Researcher: How does a nanobody grip a patch of helix and loop where charged, polar and greasy side chains lie side by side? The target is a TIGR01244 family sulfur transferase from Alteromonadaceae, possibly one domain of it.

Target sequence: MSIVNLNDHFSVSGELNKQQLSELIENGLTMLINVRPDNETDQQKTSREWKLLCDSLGVSYQHIPVNSGCYAKQQIALFKQVLEQQNGLVHCFCRSGTRAAHLWALSQKEQSSFQQLQRICSSKGYDLSAIKDYFAD

Starting nanobody: QVQLQESGGGLVQAGGSLRLSCAASGTGNSSTLMGWYRQAPGKEREFVATITTKGYTNYADSVKGRFTISRDNAKNTVYLQMNSLKPEDTAVYYCAVYLLDEGGKEYWGQGTQVTVSS

Structure prediction before any mutation:
């Protein structure tokens, strides 16, 4: 899965390789958010391994593990807080990028309607239908 | 073969300043991440600051506002200006280069001692 920009300062993807991480760094990456639980697949780089790599490269790292469709208020709030604290490029990954796009959309709930966020995400290949109920009042 | 030559360490009183330099050779035309790390006795090596070829910087919270990283791409040299030094800044400071175009190979200098007396 390629790197997909959801706005000028935030991108999502599936699992990164070293080339993709290097491209993000060259373009000003300051924060990498991993929303993938450890041990989802064989040979998956663990959160600890990601933390050590980011530390060696001077990139801030946050692990917010979530299962698909299961986004707690505290996880959404932390995700929003992490985004608000950064003045550079932030990238979020999981297995395919879908959970990353979901958390981003949920963090934007107070600024944008579900329909606006669905248009943005679906034009980039990410469907938000599974999180529609999070926007219901 | 990438080689790193560090300079600028020494002894300074608290509140003083030092400027570290690190010249890299053998990187060719690769895009690089250059930076400084430090290790105090009995502690793990910690990140201090990095800078990309394009000039994007990142700093550890403990040095923000006091340290400034810069680079001269023509000389392939990175600098760390350290102001308002504290005894806690005492460490061996290492220059590091990460070759972004070559799968992220990293290279380290031998380190330069910075000692801040009270």
């Amino acid at each position: 899965m390629s790197i997909v920009n959801l706005n000028d300062h935030f991108s999502v993807s599936g699992e990164l390789n070293k080339q993709q991480l290097s491209e993000l760094i060259e373009n000003g990456l300051t924060m990498l958010i991993n929303v993938r639980p450890d041990n989802e697949t064989d040979q998956q780089k663990t959160s600890r391994e990601w933390k050590l790599l980011c530390d060696s490269l001077g990139v801030s790292y946050q692990h917010i593990p979530v299962n698909s469709g299961c986004y707690a208020k505290q996880q959404i709030a932390l995700f929003k807080q992490v985004l608000e604290q950064q003045n550079g490029l932030v990238h979020c990954f999981c297995r395919s990028g879908t959970r990353a796009a979901h958390l981003w959309a949920l963090s934007q709930k107070e600024q944008s309607s579900f329909q606006q966020l669905q248009r943005i995400c679906s034009s980039k290949g990410y469907d938000l239908s599974a999180i529609k109920d999070y926007f219901a009042d | 073969q990438v080689q790193l030559q560090e300079s600028g360490g020494g002894l300074v009183q608290a509140g003083g300043s030092l400027r570290l330099s690190c010249a890299a050779s053998g990187t060719g035309n690769s895009s690089t991440l250059m930076g400084w790390y430090r290790q105090a006795p009995g502690k793990e090596r910690e990140f201090v600051a990095t800078i990309t070829t394009k000039g994007y910087t990142n700093y550890a919270d403990s040095v923000k506002g006091r340290f400034t990283i810069s680079r001269d791409n023509a000389k392939n040299t990175v600098y760390l200006q350290m102001n308002s030094l504290k005894p806690e800044d005492t460490a061996v400071y290492y220059c590091a280069v990460y070759l972004l175009d070559e799968g992220g190979k990293e290279y380290w200098g031998q380190g330069t001692q910075v000692t801040v007396s009270s």

Modeller: All structures and binding effects here are computed, not measured. Every change is in the binder, and numbering runs sequentially along each chain, without an antibody scheme.

Researcher: Would leucine in place of Asn58 in CDR2, with phenylalanine in place of Tyr98 in CDR3, disrupt binding?

Modeller: No, predicted binding improves, and this mutant becomes the working design. Asn58 only grazes the target's Thr30 and Gly58, whereas leucine rests against its Gly58 and Val59. Either ring at 98 lies against target Leu57. Both changes reduce polarity, but neither can be credited alone.

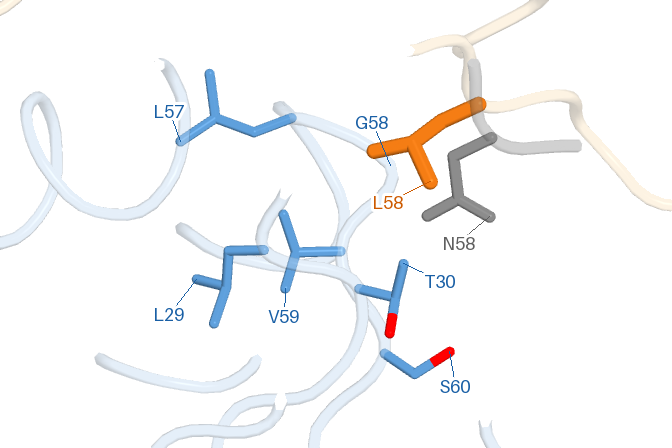
Leucine in place of Asn58 near target Thr30, Gly58 and Val59, with the old side chain gray, the new one orange and target residues blue. Only one of the repeated predictions is pictured each time, with dashes for its possible hydrogen bonds; the discussion ignores those that don't recur across predictions.

Researcher: With leucine in place of Gly104 in CDR3, does the binder become less sticky?

Modeller: No, it is predicted to become far stickier, and the change is kept. Glycine merely brushes target Ser22, while leucine reaches the target's Leu21 and Leu57. It probably buries hydrophobic surface that glycine leaves uncovered.

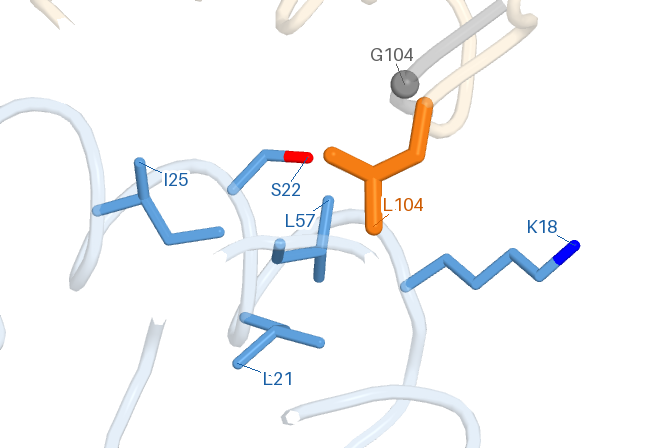
Leucine in place of Gly104, near target Leu21, Ser22 and Leu57.

Researcher: Is arginine in place of Glu102 in CDR3 tolerated without loss of affinity?

Modeller: Yes, predicted affinity is about unchanged, and the working design keeps glutamate. Neither residue holds a steady target contact, which may be why reversing the charge matters little.

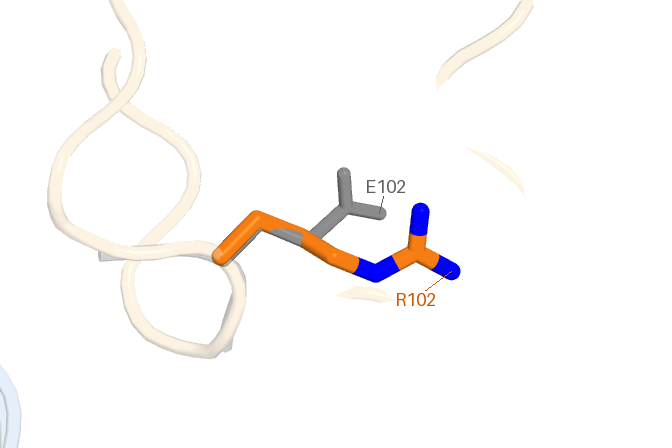
Arginine in place of Glu102, with no target residue near enough to draw.

Researcher: Suppose aspartate goes in place of Leu100 in CDR3. What happens to binding?

Modeller: Predicted binding falls sharply, so leucine stays. It lies against the target's Ser22, Ile25 and Glu26, with a backbone hydrogen bond to that serine. Aspartate only skims target Gln19 and Ser22, and binder Ser31 loses its hydrogen bond to Glu26. A short acid likely suits neither the greasy isoleucine nor the acidic glutamate.

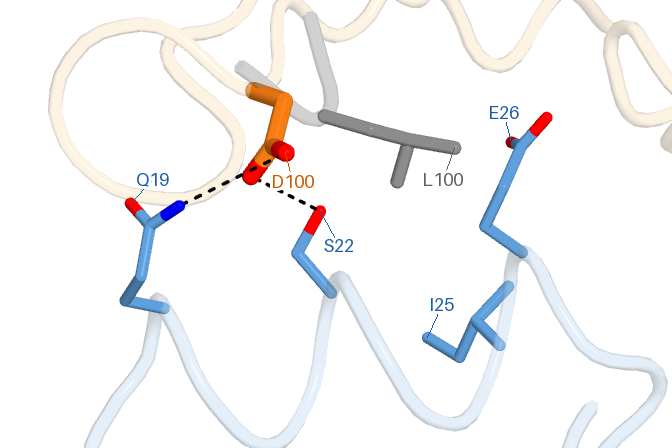
Aspartate in place of Leu100, near target Gln19, Ser22, Ile25 and Glu26.

Researcher: What is the net effect of tyrosine in place of Gly103 in CDR3?

Modeller: Essentially none is predicted, so glycine stays. Tyrosine leans on target Lys18, which glycine hardly reaches, but an added contact need not bring a gain.

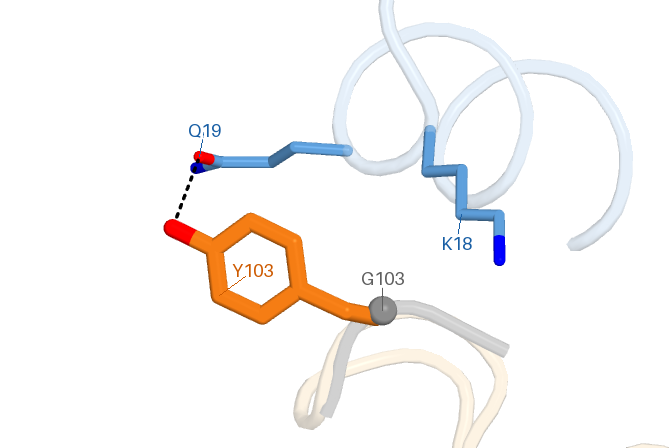
Tyrosine in place of Gly103, near target Lys18 and Gln19.

Researcher: Would arginine in place of Leu33 in CDR1 disrupt binding?

Modeller: Yes, modelled binding is badly disrupted, and leucine is retained. Arginine gives up leucine's contact with target Ile25, instead touching target Leu57 and hydrogen bonding to its backbone. That bond probably cannot repay the cost of placing a charge among hydrophobic side chains.

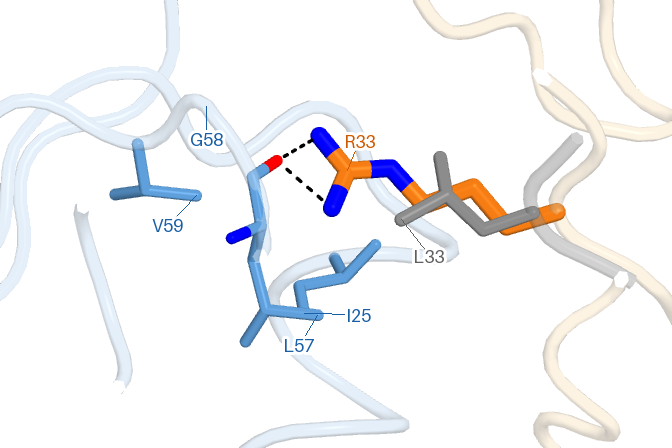
Arginine in place of Leu33, near target Ile25 and Leu57.

Researcher: With proline in place of Leu33 and valine in place of Leu104, is the binder less sticky?

Modeller: Yes, far less by prediction, and both are dropped. The mutant has no reliable placement on the target, so its contacts cannot be read. Proline may distort the backbone near target Ile25, and valine may fall short of target Leu21 and Leu57, but their effects cannot be separated.

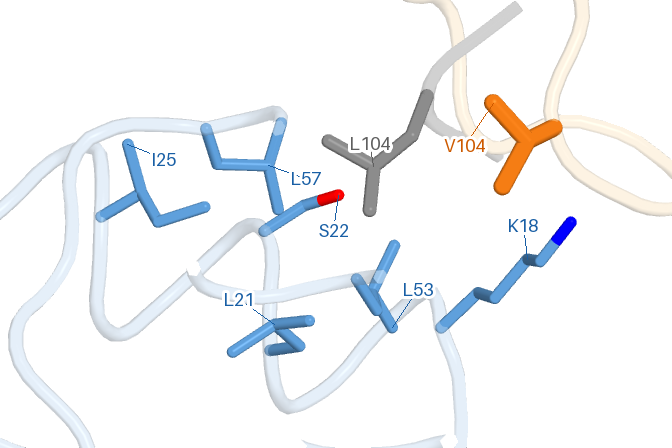
Valine in place of Leu104, laid onto the working design's pose near target Leu21, Ile25 and Leu57.

Researcher: Is serine in place of Gly103 tolerated?

Modeller: Yes, and predicted affinity even improves, so serine joins the working design. Like glycine, it scarcely meets target Lys18, so the benefit looks indirect, perhaps through loop shape. Binder Leu104 now reaches that lysine, the backbone hydrogen bond to target Ser22 passes from binder Leu100 to Asp101, and Asp101 no longer sits close to the like charge of target Glu26.

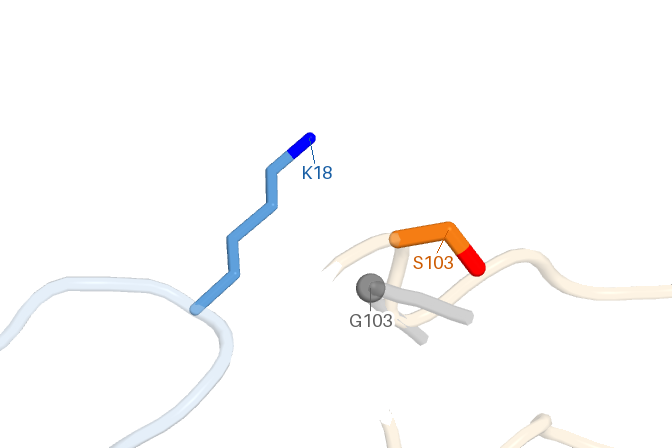
Serine in place of Gly103, near target Lys18.

Researcher: What happens with threonine in place of Leu100 and asparagine in place of Ser103?

Modeller: Computed binding decreases, and neither is kept. Threonine hydrogen bonds to target Glu26 and, through its backbone, to target Gln19 and Ser22, while asparagine settles against target Lys18. Leucine's contact with target Ile25 is lost, which may outweigh those additions, though either change could be responsible.

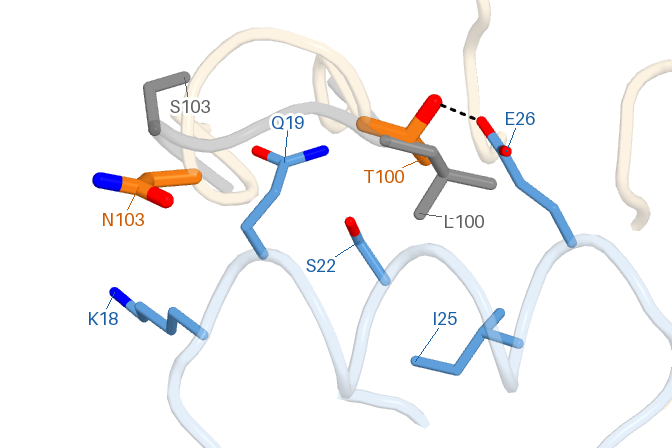
Threonine in place of Leu100 and asparagine in place of Ser103, near target Lys18, Ser22, Ile25 and Glu26.

Researcher: What is the net effect of tryptophan in place of Glu102 with glutamine in place of Leu104?

Modeller: A large predicted loss, so the working design stands. There, Glu102 now touches target Gln19, and Leu104 covers target Lys18, Leu21 and Leu57. The mutant yields no trustworthy arrangement to compare. A polar amide facing two leucines is a plausible cause, but tryptophan may contribute.

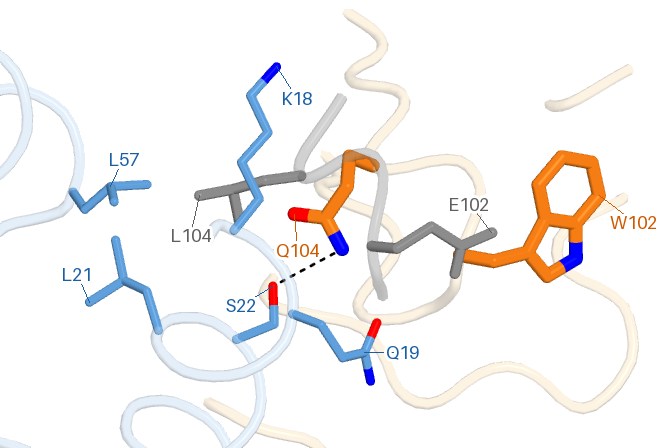
Tryptophan in place of Glu102 and glutamine in place of Leu104, near target Gln19, Leu21 and Leu57.

Researcher: Would glutamine in place of Ser31 in CDR1 disrupt binding?

Modeller: No, predicted binding looks undisturbed, and serine stays. Glutamine still touches target Glu26 but lacks serine's hydrogen bond to it, suggesting that this bond is dispensable.

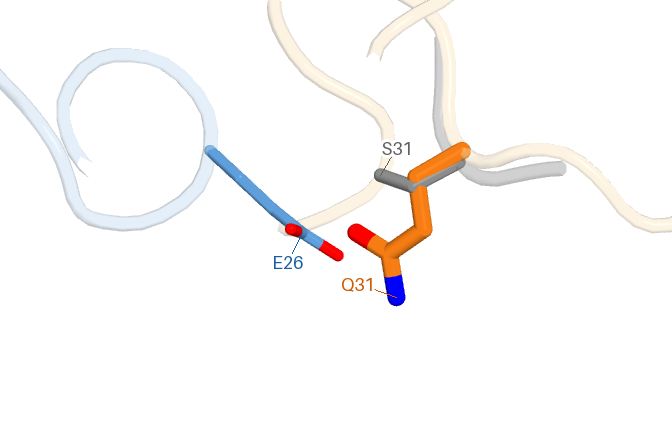
Glutamine in place of Ser31, near target Glu26.

Researcher: Does phenylalanine in place of Leu100 make the binder less sticky?

Modeller: No, it is modelled as about equally sticky, and leucine remains. The ring covers the same target residues, Ser22, Ile25 and Glu26, so either large hydrophobic side chain seems to serve. New backbone hydrogen bonds to target Gln19 and Ser22 bring no evident net gain.

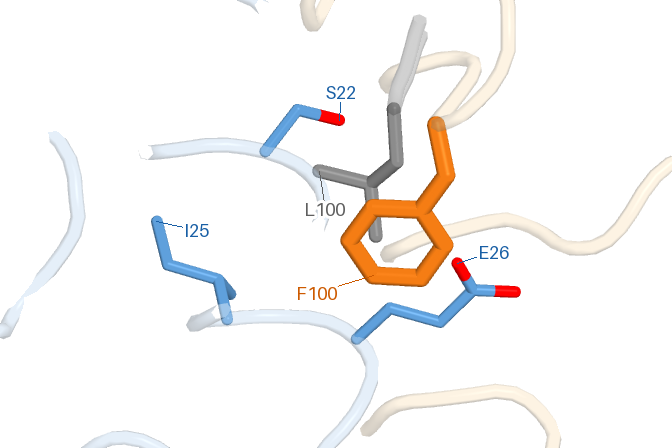
Phenylalanine in place of Leu100, near target Ser22, Ile25 and Glu26.

Researcher: Is asparagine in place of Leu104 tolerated without loss of affinity?

Modeller: No, much predicted affinity is lost, so leucine stays. Asparagine keeps contact with the target's Lys18 but loses its Leu21 and Leu57. Since asparagine is close to leucine in size, this single change points to hydrophobic character as the requirement.

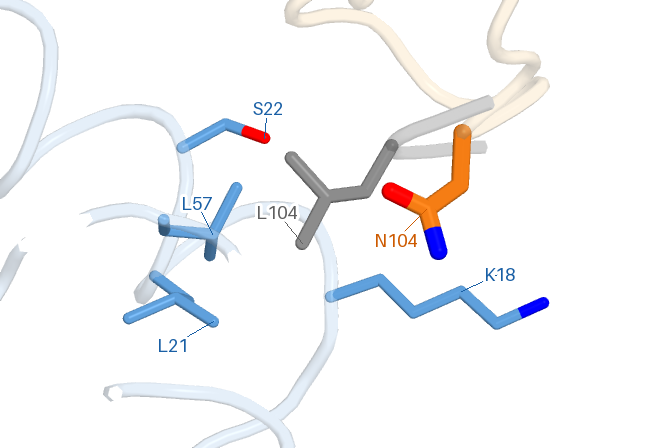
Asparagine in place of Leu104, near target Lys18, Leu21 and Leu57.

Researcher: Suppose asparagine goes in place of Ser31. What happens?

Modeller: Predicted binding stays put, as does the working design. Both small polar residues touch target Glu26 and hydrogen bond to it.

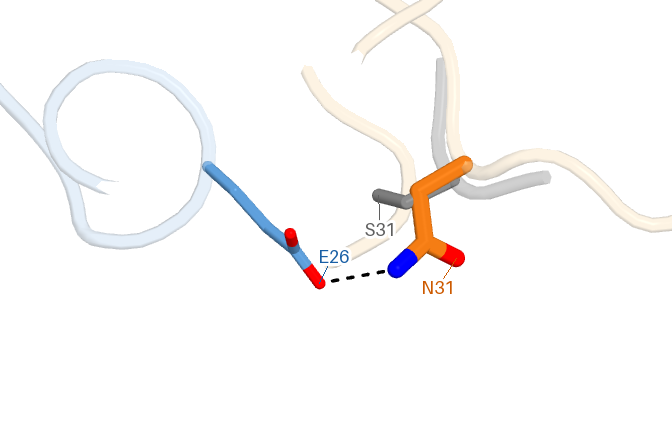
Asparagine in place of Ser31, near target Glu26.

Researcher: What is the net effect of leucine in place of Phe98?

Modeller: A net loss in computed binding, so phenylalanine is retained. Its ring rests on target Leu57, which leucine hardly reaches, and binder Leu104 also loses hold of that residue. The ring may both supply reach and support neighbouring packing.

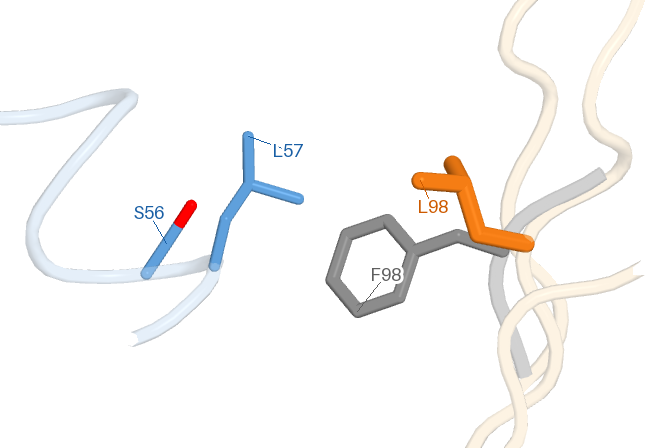
Leucine in place of Phe98, near target Ser56 and Leu57.

Researcher: Would histidine in place of Glu102 disrupt binding?

Modeller: No, modelled binding is much the same, and glutamate stays. Packing against target Gln19 gives way to a backbone hydrogen bond with it, apparently an even trade.

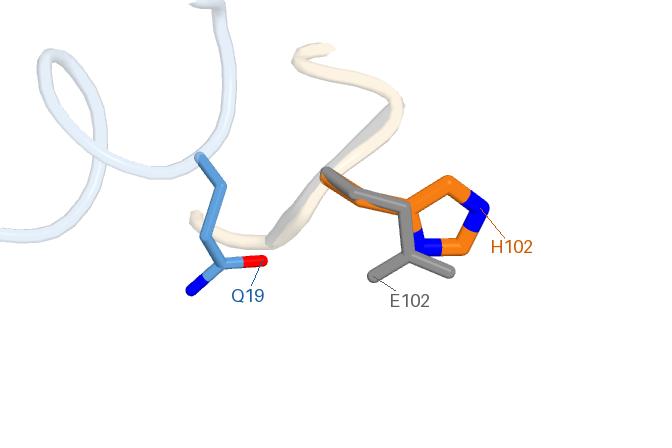
Histidine in place of Glu102, near target Gln19.

Researcher: With serine in place of Glu102, is the binder less sticky?

Modeller: No, it is expected to be about as sticky, and the change is not adopted. Serine keeps the contact with target Gln19 and adds a backbone hydrogen bond. As with arginine and histidine, losing the acid seems unimportant.

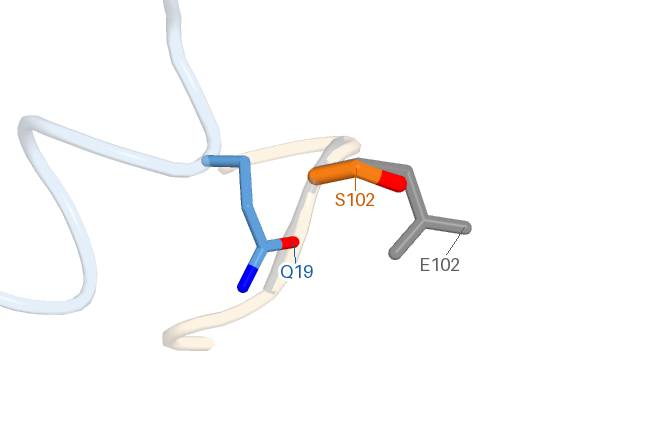
Serine in place of Glu102, near target Gln19.

Researcher: Which design comes out best overall?

Modeller: The one with leucine in place of Asn58, phenylalanine in place of Tyr98, serine in place of Gly103 and leucine in place of Gly104. It is predicted to bind far better than the start, with a confidently modelled interface.

Final sequence: QVQLQESGGGLVQAGGSLRLSCAASGTGNSSTLMGWYRQAPGKEREFVATITTKGYTLYADSVKGRFTISRDNAKNTVYLQMNSLKPEDTAVYYCAVFLLDESLKEYWGQGTQVTVSS

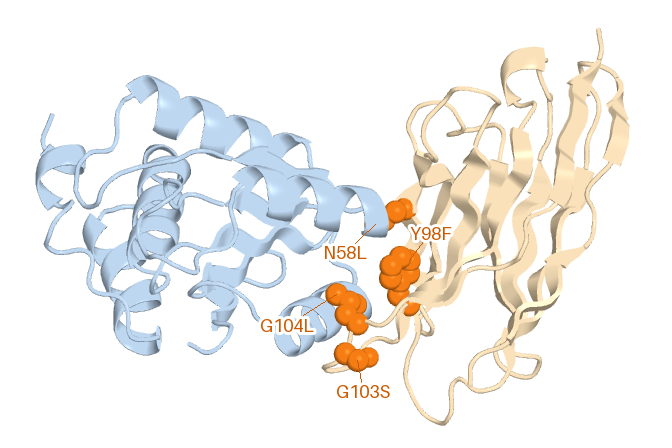
The whole final complex, with the target pale blue, the binder pale orange and side chains that differ from the start as orange spheres.

Researcher: So what does this target want from a binder?

Modeller: The predictions favor hydrophobic cover for the target's Leu21, Ile25 and Leu57. On the binder, that means leucine at 104 and 33, leucine or phenylalanine at 100, and an aromatic ring at 98. Serine at 103 helps, probably indirectly, while Leu58 is supported only together with Phe98.

Binder Tyr37 hydrogen bonds to the backbone of target Ser56, and binder Lys54 to target Asn27. The binder's Phe47, Thr52 and Tyr56 add packing, but the importance of these five is untested. Binder positions 31 and 102 accept several polar side chains.

The predictions argue against arginine at 33, aspartate at 100, leucine at 98, and glycine or a polar amide at 104. Above all, they disfavor trading hydrophobic packing for extra hydrogen bonds.